Biochemist: This site mixes lysines and arginines with tyrosines and some acidic residues, spread over strands, loops and a helix. How does a small protein satisfy so varied a surface? The target is an archaeal bis(5'-nucleosyl)-tetraphosphatase (asymmetrical), and the binder is a 72-residue minibinder.

Target sequence: MVDERSAGAVVFIMSSNGSGKPEYLLLHYTAGHWDFPKGNIEAGETEKEAAAREIREETGIADVEFVEGFRQIISYRYRKARRLVNKEVVLFLARTKTRDVTISHEHIGFAWKDYDEAMKQLTYKNAKSLLEAAAQFMMKKEKQQAA

Starting binder: QLSEEEKDEAYQFEQIFFEAAEENPDEIWVEFGGRWYSPREIYENYSEEEIRREFPGVDAEFMMRMLDRVLQ

Folding the sequences together gives this model.
Amino acid sequence: MVDERSAGAVVFIMSSNGSGKPEYLLLHYTAGHWDFPKGNIEAGETEKEAAAREIREETGIADVEFVEGFRQIISYRYRKARRLVNKEVVLFLARTKTRDVTISHEHIGFAWKDYDEAMKQLTYKNAKSLLEAAAQFMMKKEKQQAA
Amino acid sequence: QLSEEEKDEAYQFEQIFFEAAEENPDEIWVEFGGRWYSPREIYENYSEEEIRREFPGVDAEFMMRMLDRVLQ
Repeated sequence: MVDERSAGAVVFIMSSNGSGKPEYLLLHYTAGHWDFPKGNIEAGETEKEAAAREIREETGIADVEFVEGFRQIISYRYRKARRLVNKEVVLFLARTKTRDVTISHEHIGFAWKDYDEAMKQLTYKNAKSLLEAAAQFMMKKEKQQAA
Repeated sequence: QLSEEEKDEAYQFEQIFFEAAEENPDEIWVEFGGRWYSPREIYENYSEEEIRREFPGVDAEFMMRMLDRVLQ
């Protein structure tokens, strides 16, 4: 039984010079870690609606396009008010053309980083693994389109 | 030396614990080694050395720095 669900995304922008190299949006949370935008799915929302809303609320970015076929799930449990909570976090891959970011009060900063710099900056191993999966997925999709 | 399961437990604990500290350090409890902890309980009752000893595999220095940032 899943008690709580969150959604978010690896958000990327393609370089302005047309080189095809993506840069990834990282948020600096007040707790001190660097991670991707995500938040709770509200009643009546689809997973993608929630991810898009959380991205807009946390960063001001409203033009995300989700990359078809990328969906990752992280599951874990914790206790809240002595009740065991089973939680799922669903993570997508989203493209934007908007580089301008307005962070929310939940954050102290943001950065656009290429793959290598983002891998160094991200705090959690799961976030690094997610970024690796996203980058590999984009390379496979690009190769299939070129063929 | 830690087993793969112990490494996985420490890694998951750190990730969930930091989220708990940011979201609700008093009411969210995270499991380690069969026991449950809130971020505030650890911040108020544990030294860095005790964290290093009681939570093998967890980055105790980073945990204390994060707790100081969030709970001060």

Structural biologist: Every structure and outcome here is computed, not measured. At the outset, the binder has no reliable predicted position on the target. Each trial mutates the best design so far, the incumbent, and is compared with it.

Biochemist: Could Glu31Tyr cost the binder some of its predicted grip?

Structural biologist: Yes, the predicted grip loosens. An aromatic ring replaces an acid in the binder's first strand, but neither version settles convincingly on the target, so contacts cannot explain the difference. The starting design stays.

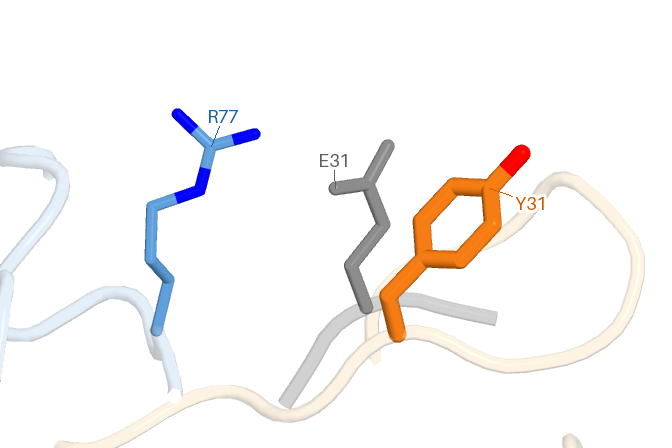
Glu31Tyr with target Arg77, showing the old side chain in gray, the new one in orange and the target in blue. Only one of the repeated predictions is pictured each time, with dashes for its possible hydrogen bonds; the description keeps to bonds found in a majority of the models.

Biochemist: Does Trp29Glu make this a weaker binder in the model?

Structural biologist: No, a far stronger one, and it becomes the incumbent. A defined complex now appears. Glu29, in the same strand, forms a salt bridge with target Arg79, and their backbones hydrogen-bond. I infer that the charge pair helps align the strands, which tryptophan's neutral ring could not do in the same way.

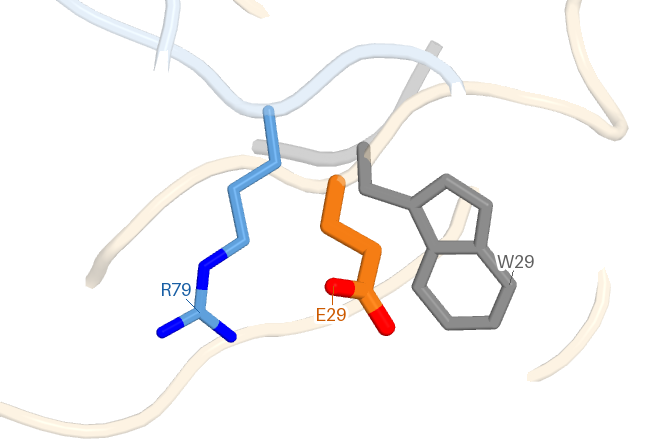
Trp29Glu with target Arg79.

Biochemist: If we swap in Ile16Lys, does the predicted hold change?

Structural biologist: Yes, it loses hold, so Ile16 stays. This residue in the binder's first helix rests against target Tyr76. Lysine reaches the same ring, but a flexible, charged chain may suit it less than a compact hydrocarbon.

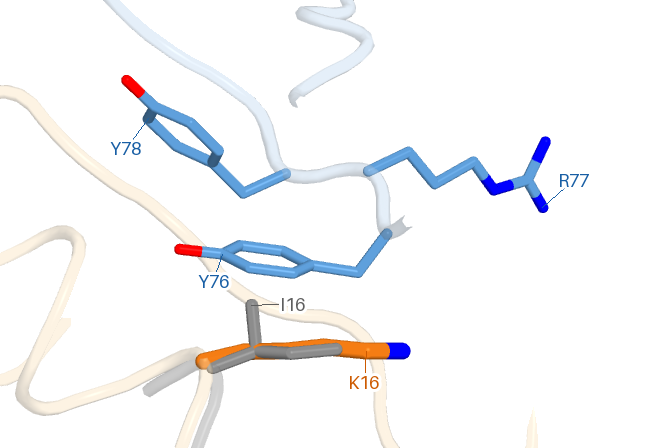
Ile16Lys with target Tyr76, Arg77 and Tyr78.

Biochemist: Claim: the Ile16Met variant and the incumbent are predicted to bind about equally. True or false?

Structural biologist: False; the variant is predicted to bind worse and is dropped. Methionine keeps target Tyr76 and reaches Tyr78, and binder Glu23 gains a salt bridge to target Lys80, while binder Ala20 loses Tyr78. Extra contacts evidently need not mean a better fit.

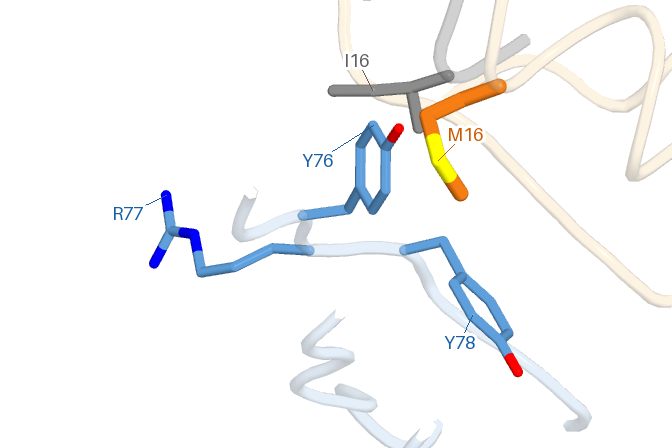
Ile16Met with target Tyr76, Arg77 and Tyr78.

Biochemist: Could Ile16Leu loosen the modelled grip?

Structural biologist: Yes, it loosens, and isoleucine remains. Leucine still touches target Tyr76, but binder Ala20 again loses target Tyr78, and binder Glu23 approaches the like-charged target Glu4. Since lysine, methionine and leucine all fare worse, I suspect that isoleucine's shape, branched close to the backbone, matters beyond hydrophobicity.

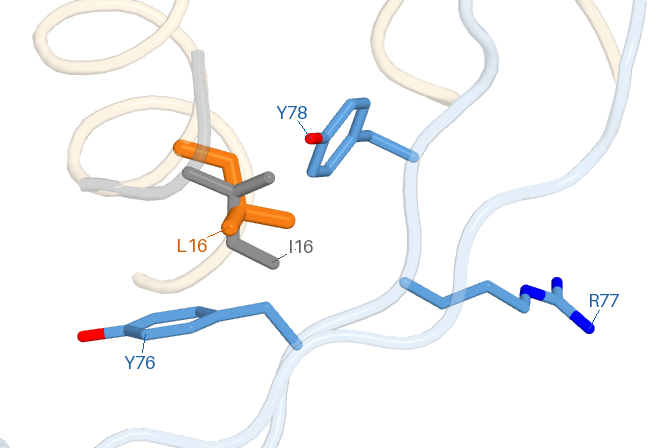
Ile16Leu with target Tyr76, Arg77 and Tyr78.

Biochemist: Does Asp8Tyr/Ile28Gln make for a weaker predicted binder?

Structural biologist: Yes, weaker, so neither is kept. Asp8, in the first helix, has a salt bridge with target Lys125, whereas tyrosine finds no lasting partner. In the loop before the first strand, Gln28 keeps isoleucine's contact with target Tyr78 and adds Lys80. The lost charge pair is a plausible cause, but this trial cannot separate the mutations.

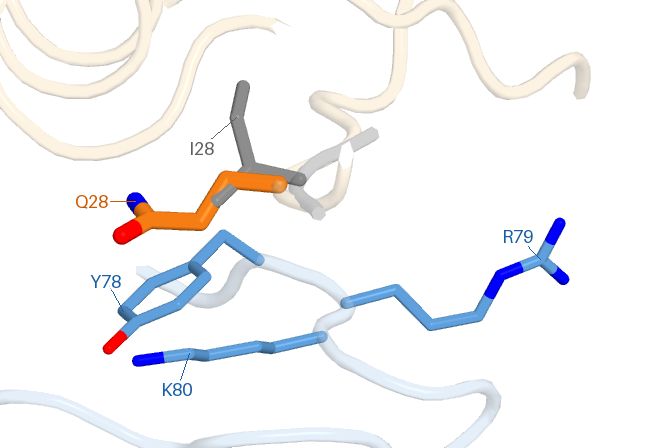
Ile28Gln with target Tyr78, Arg79 and Lys80.

Biochemist: With Glu29Leu swapped in, does the binder hold on any differently in the model?

Structural biologist: Yes, it holds on far worse, and Glu29 stays. The complex becomes uncertain, leaving no support for the salt bridge or backbone bond to target Arg79. Leucine has the same backbone groups, so the strand pairing seems to depend on the acidic side chain.

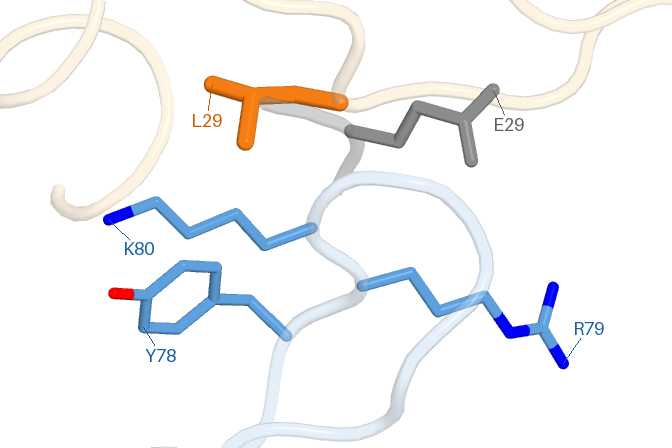
Glu29Leu with target Tyr78, Arg79 and Lys80.

Biochemist: True or false: Glu14Leu/Gln15Glu leaves predicted binding about equal to the incumbent's?

Structural biologist: False; the variant is predicted to bind better, and both mutations carry forward. In the first helix, Leu14 only grazes target Tyr124, which glutamate lay against. Glu15 keeps glutamine's contact with Tyr124 and hydrogen bond to target Asn126, and adds a hydrogen bond to target Tyr76. Binder Glu19 trades its own bond to Tyr76 for a salt bridge with target Lys87, while binder Glu31 loses one with target Arg77. The rearranged polar network may help, though neither mutation can take sole credit.

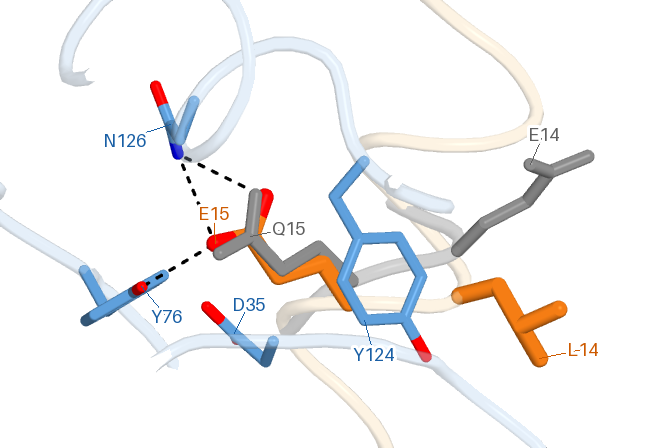
Glu14Leu/Gln15Glu with target Asp35, Tyr76, Tyr124 and Asn126.

Biochemist: Could Glu29Lys cost some predicted grip?

Structural biologist: Yes, a great deal, and it is discarded. The model can no longer place the binder reliably. A positive charge replaces the acid that paired with target Arg79, so repulsion is plausible, but the leucine result suggests that losing the acid is enough.

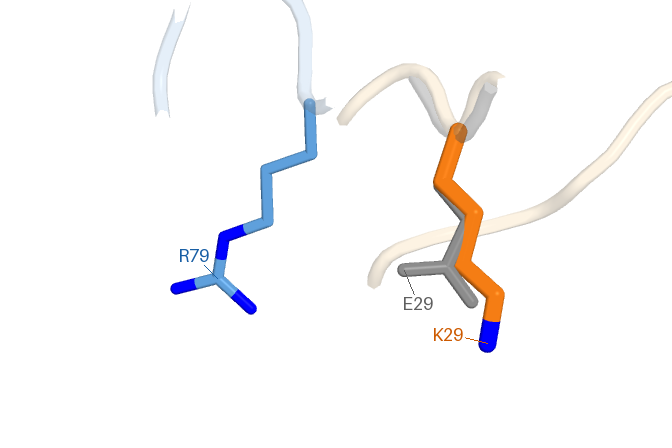
Glu29Lys with target Arg79.

Biochemist: Is Glu15Ile/Trp36Phe expected to be a weaker binder?

Structural biologist: Yes, far weaker by prediction, so the incumbent stands. Ile15 still touches target Tyr124, but cannot make glutamate's hydrogen bonds to target Tyr76 and Asn126. In the binder's second strand, Trp36 lies against target Tyr78, Arg79 and Leu84, and the smaller phenylalanine loses Tyr78. Either loss could matter, or both.

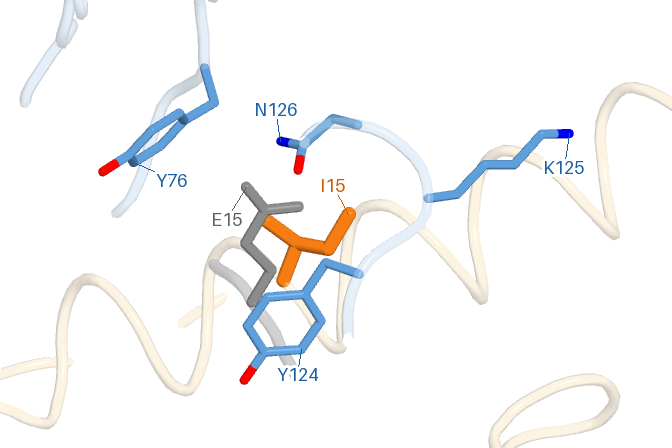
Glu15Ile with target Tyr76, Tyr124, Lys125 and Asn126.

Biochemist: If we swap in Ile28Phe, is the modelled hold any different?

Structural biologist: Yes, it is much poorer, and the mutation is dropped. Isoleucine here touches target Lys80, and phenylalanine touches Tyr78 as well. However, binder Glu15 loses target Tyr76 and sits near the like-charged target Asp35. The rigid ring may nudge the binder out of its fit, though the contacts do not clearly explain so large a loss.

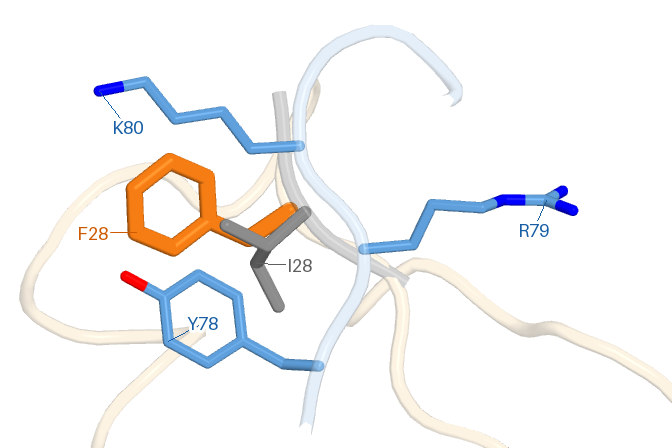
Ile28Phe with target Tyr78, Arg79 and Lys80.

Biochemist: Claim: Tyr11Asp and the incumbent have about equal predicted binding. True or false?

Structural biologist: False; the variant is predicted to bind better and takes over. Tyr11, in the first helix, leans on target Thr123. Aspartate instead meets target Tyr124 and Lys125 and hydrogen-bonds to the Lys125 backbone. A short carboxylate is a good acceptor for a backbone amide near a helix's start, which may explain the gain.

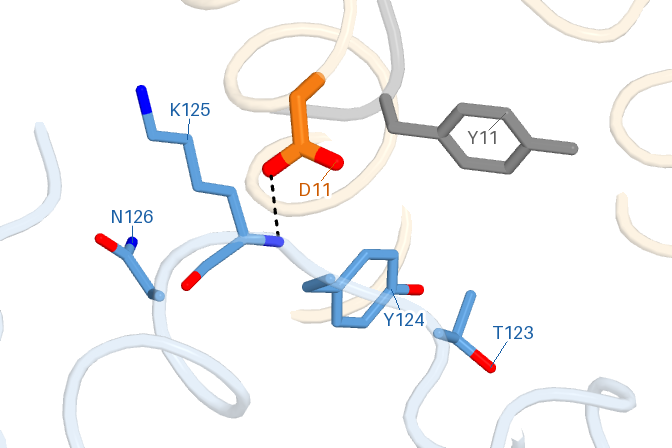
Tyr11Asp with target Thr123, Tyr124, Lys125 and Asn126.

Biochemist: Could Ile28Arg weaken the computed grip?

Structural biologist: No, the computed grip tightens, giving a new incumbent. Isoleucine now lies against target Tyr78 and Lys80. Arginine gives up Lys80, but both rests on Tyr78 and hydrogen-bonds to it. Meanwhile, binder Glu19 takes over the bond to target Tyr76 from binder Glu15. Glutamine and phenylalanine also touched Tyr78 without that hydrogen bond, so arginine's reach and polar tip may be what count.

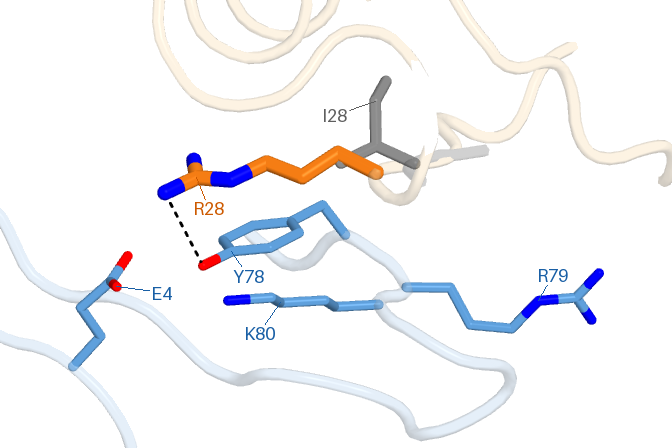
Ile28Arg with target Glu4, Tyr78, Arg79 and Lys80.

Biochemist: Does Phe18Val/Asn24Asp make a weaker binder, as modelled?

Structural biologist: No, a stronger one, and both carry forward. Phe18, in the first helix, merely brushes target Tyr124, while valine sits against target His33. In the following loop, Asn24 hardly reaches target Lys80, while aspartate forms a salt bridge with it. The binder's fourth helix loses some contacts, but its Arg69 gains a hydrogen bond to the backbone of target Thr30. Closer fit and charge pairing could each contribute; their shares are unknown.

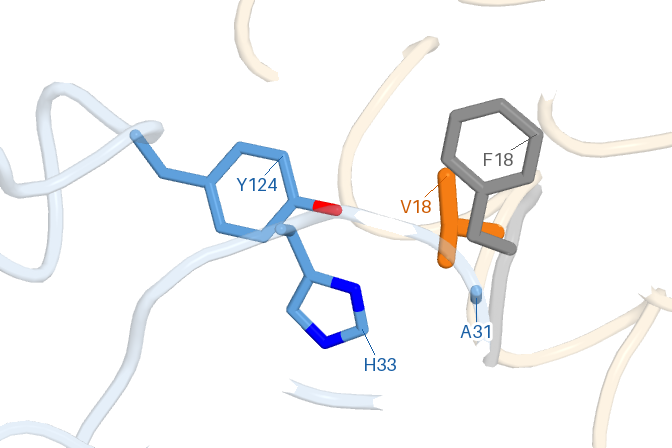
Phe18Val with target Ala31, His33 and Tyr124.

Biochemist: If we swap in Glu27Ser/Glu29Ile, does the predicted hold change?

Structural biologist: Yes, it falls sharply, so neither stays. Glu27, in the binder's loop, had touched target Lys80, and Glu29 had paired with target Arg79; now no dependable complex emerges. The earlier replacements of Glu29 make it the likely cause, though serine's effect is not isolated.

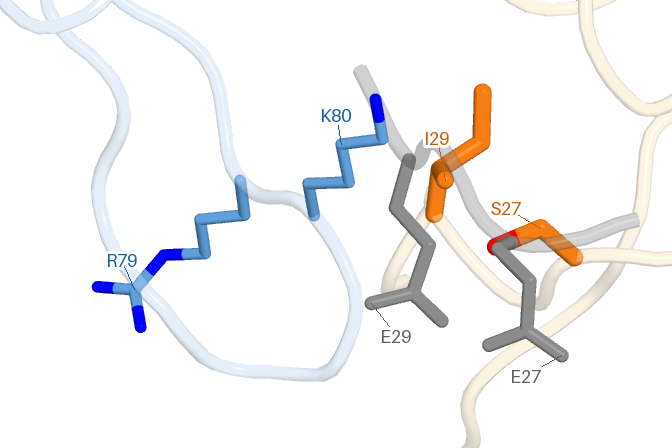
Glu27Ser/Glu29Ile with target Arg79 and Lys80.

Biochemist: Claim: Glu22Ile and the incumbent are predicted to bind about equally. True or false?

Structural biologist: True, about equally, and the incumbent stays. From the first helix, either side chain touches target Ala31, though with isoleucine binder Arg69 loses its bond to target Thr30. This modest contact appears not to need a charge.

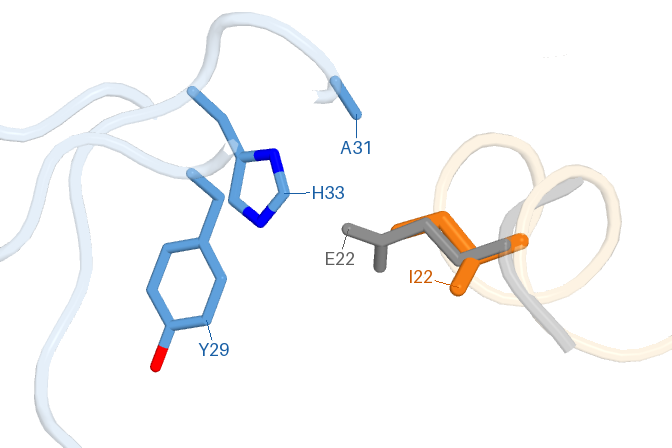
Glu22Ile with target Tyr29, Ala31 and His33.

Biochemist: Which design comes out best overall?

Structural biologist: The one carrying Tyr11Asp/Glu14Leu/Gln15Glu/Phe18Val/Asn24Asp/Ile28Arg/Trp29Glu. It is predicted to bind far better than the start, with a well-defined interface.

Final binder: QLSEEEKDEADQFLEIFVEAAEEDPDEREVEFGGRWYSPREIYENYSEEEIRREFPGVDAEFMMRMLDRVLQ

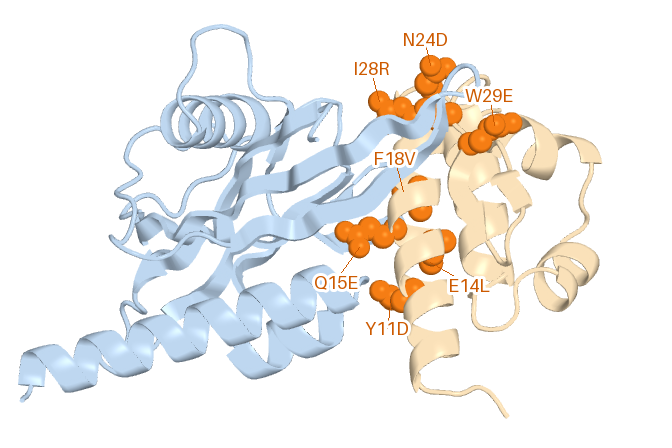
The whole final complex, with the target in pale blue, the binder in pale orange and the side chains that differ from the start as orange spheres.

Biochemist: So what does this target want from a binder?

Structural biologist: Above all, the predictions favor glutamate at binder position 29, pairing with target Arg79 through both side chain and backbone. They also favor a short acid at 11 for the backbone of target Lys125, isoleucine at 16 against target Tyr76, and arginine at 28, which bonds to target Tyr78 and, in the final model, forms a salt bridge with target Glu4.

Other supports are less individually certain. Binder acids Asp8, Glu19, Asp24 and Glu31 pair with target Lys125, Lys87, Lys80 and Arg77, respectively, and binder Glu15 hydrogen-bonds to target Asn126. Binder Leu14 and Val18 offer hydrocarbon to target Tyr124 and His33, Trp36 spans target Tyr78, Arg79 and Leu84, and the fourth helix covers target Thr30 to His33. Binder position 22 accepts glutamate or isoleucine.

The predictions argue against a hydrophobic or positive residue at binder position 29, phenylalanine at 28, and lysine, methionine or leucine at 16. They also caution against stripping the acid from 8 or 15, or shrinking Trp36, although those changes come only in combinations.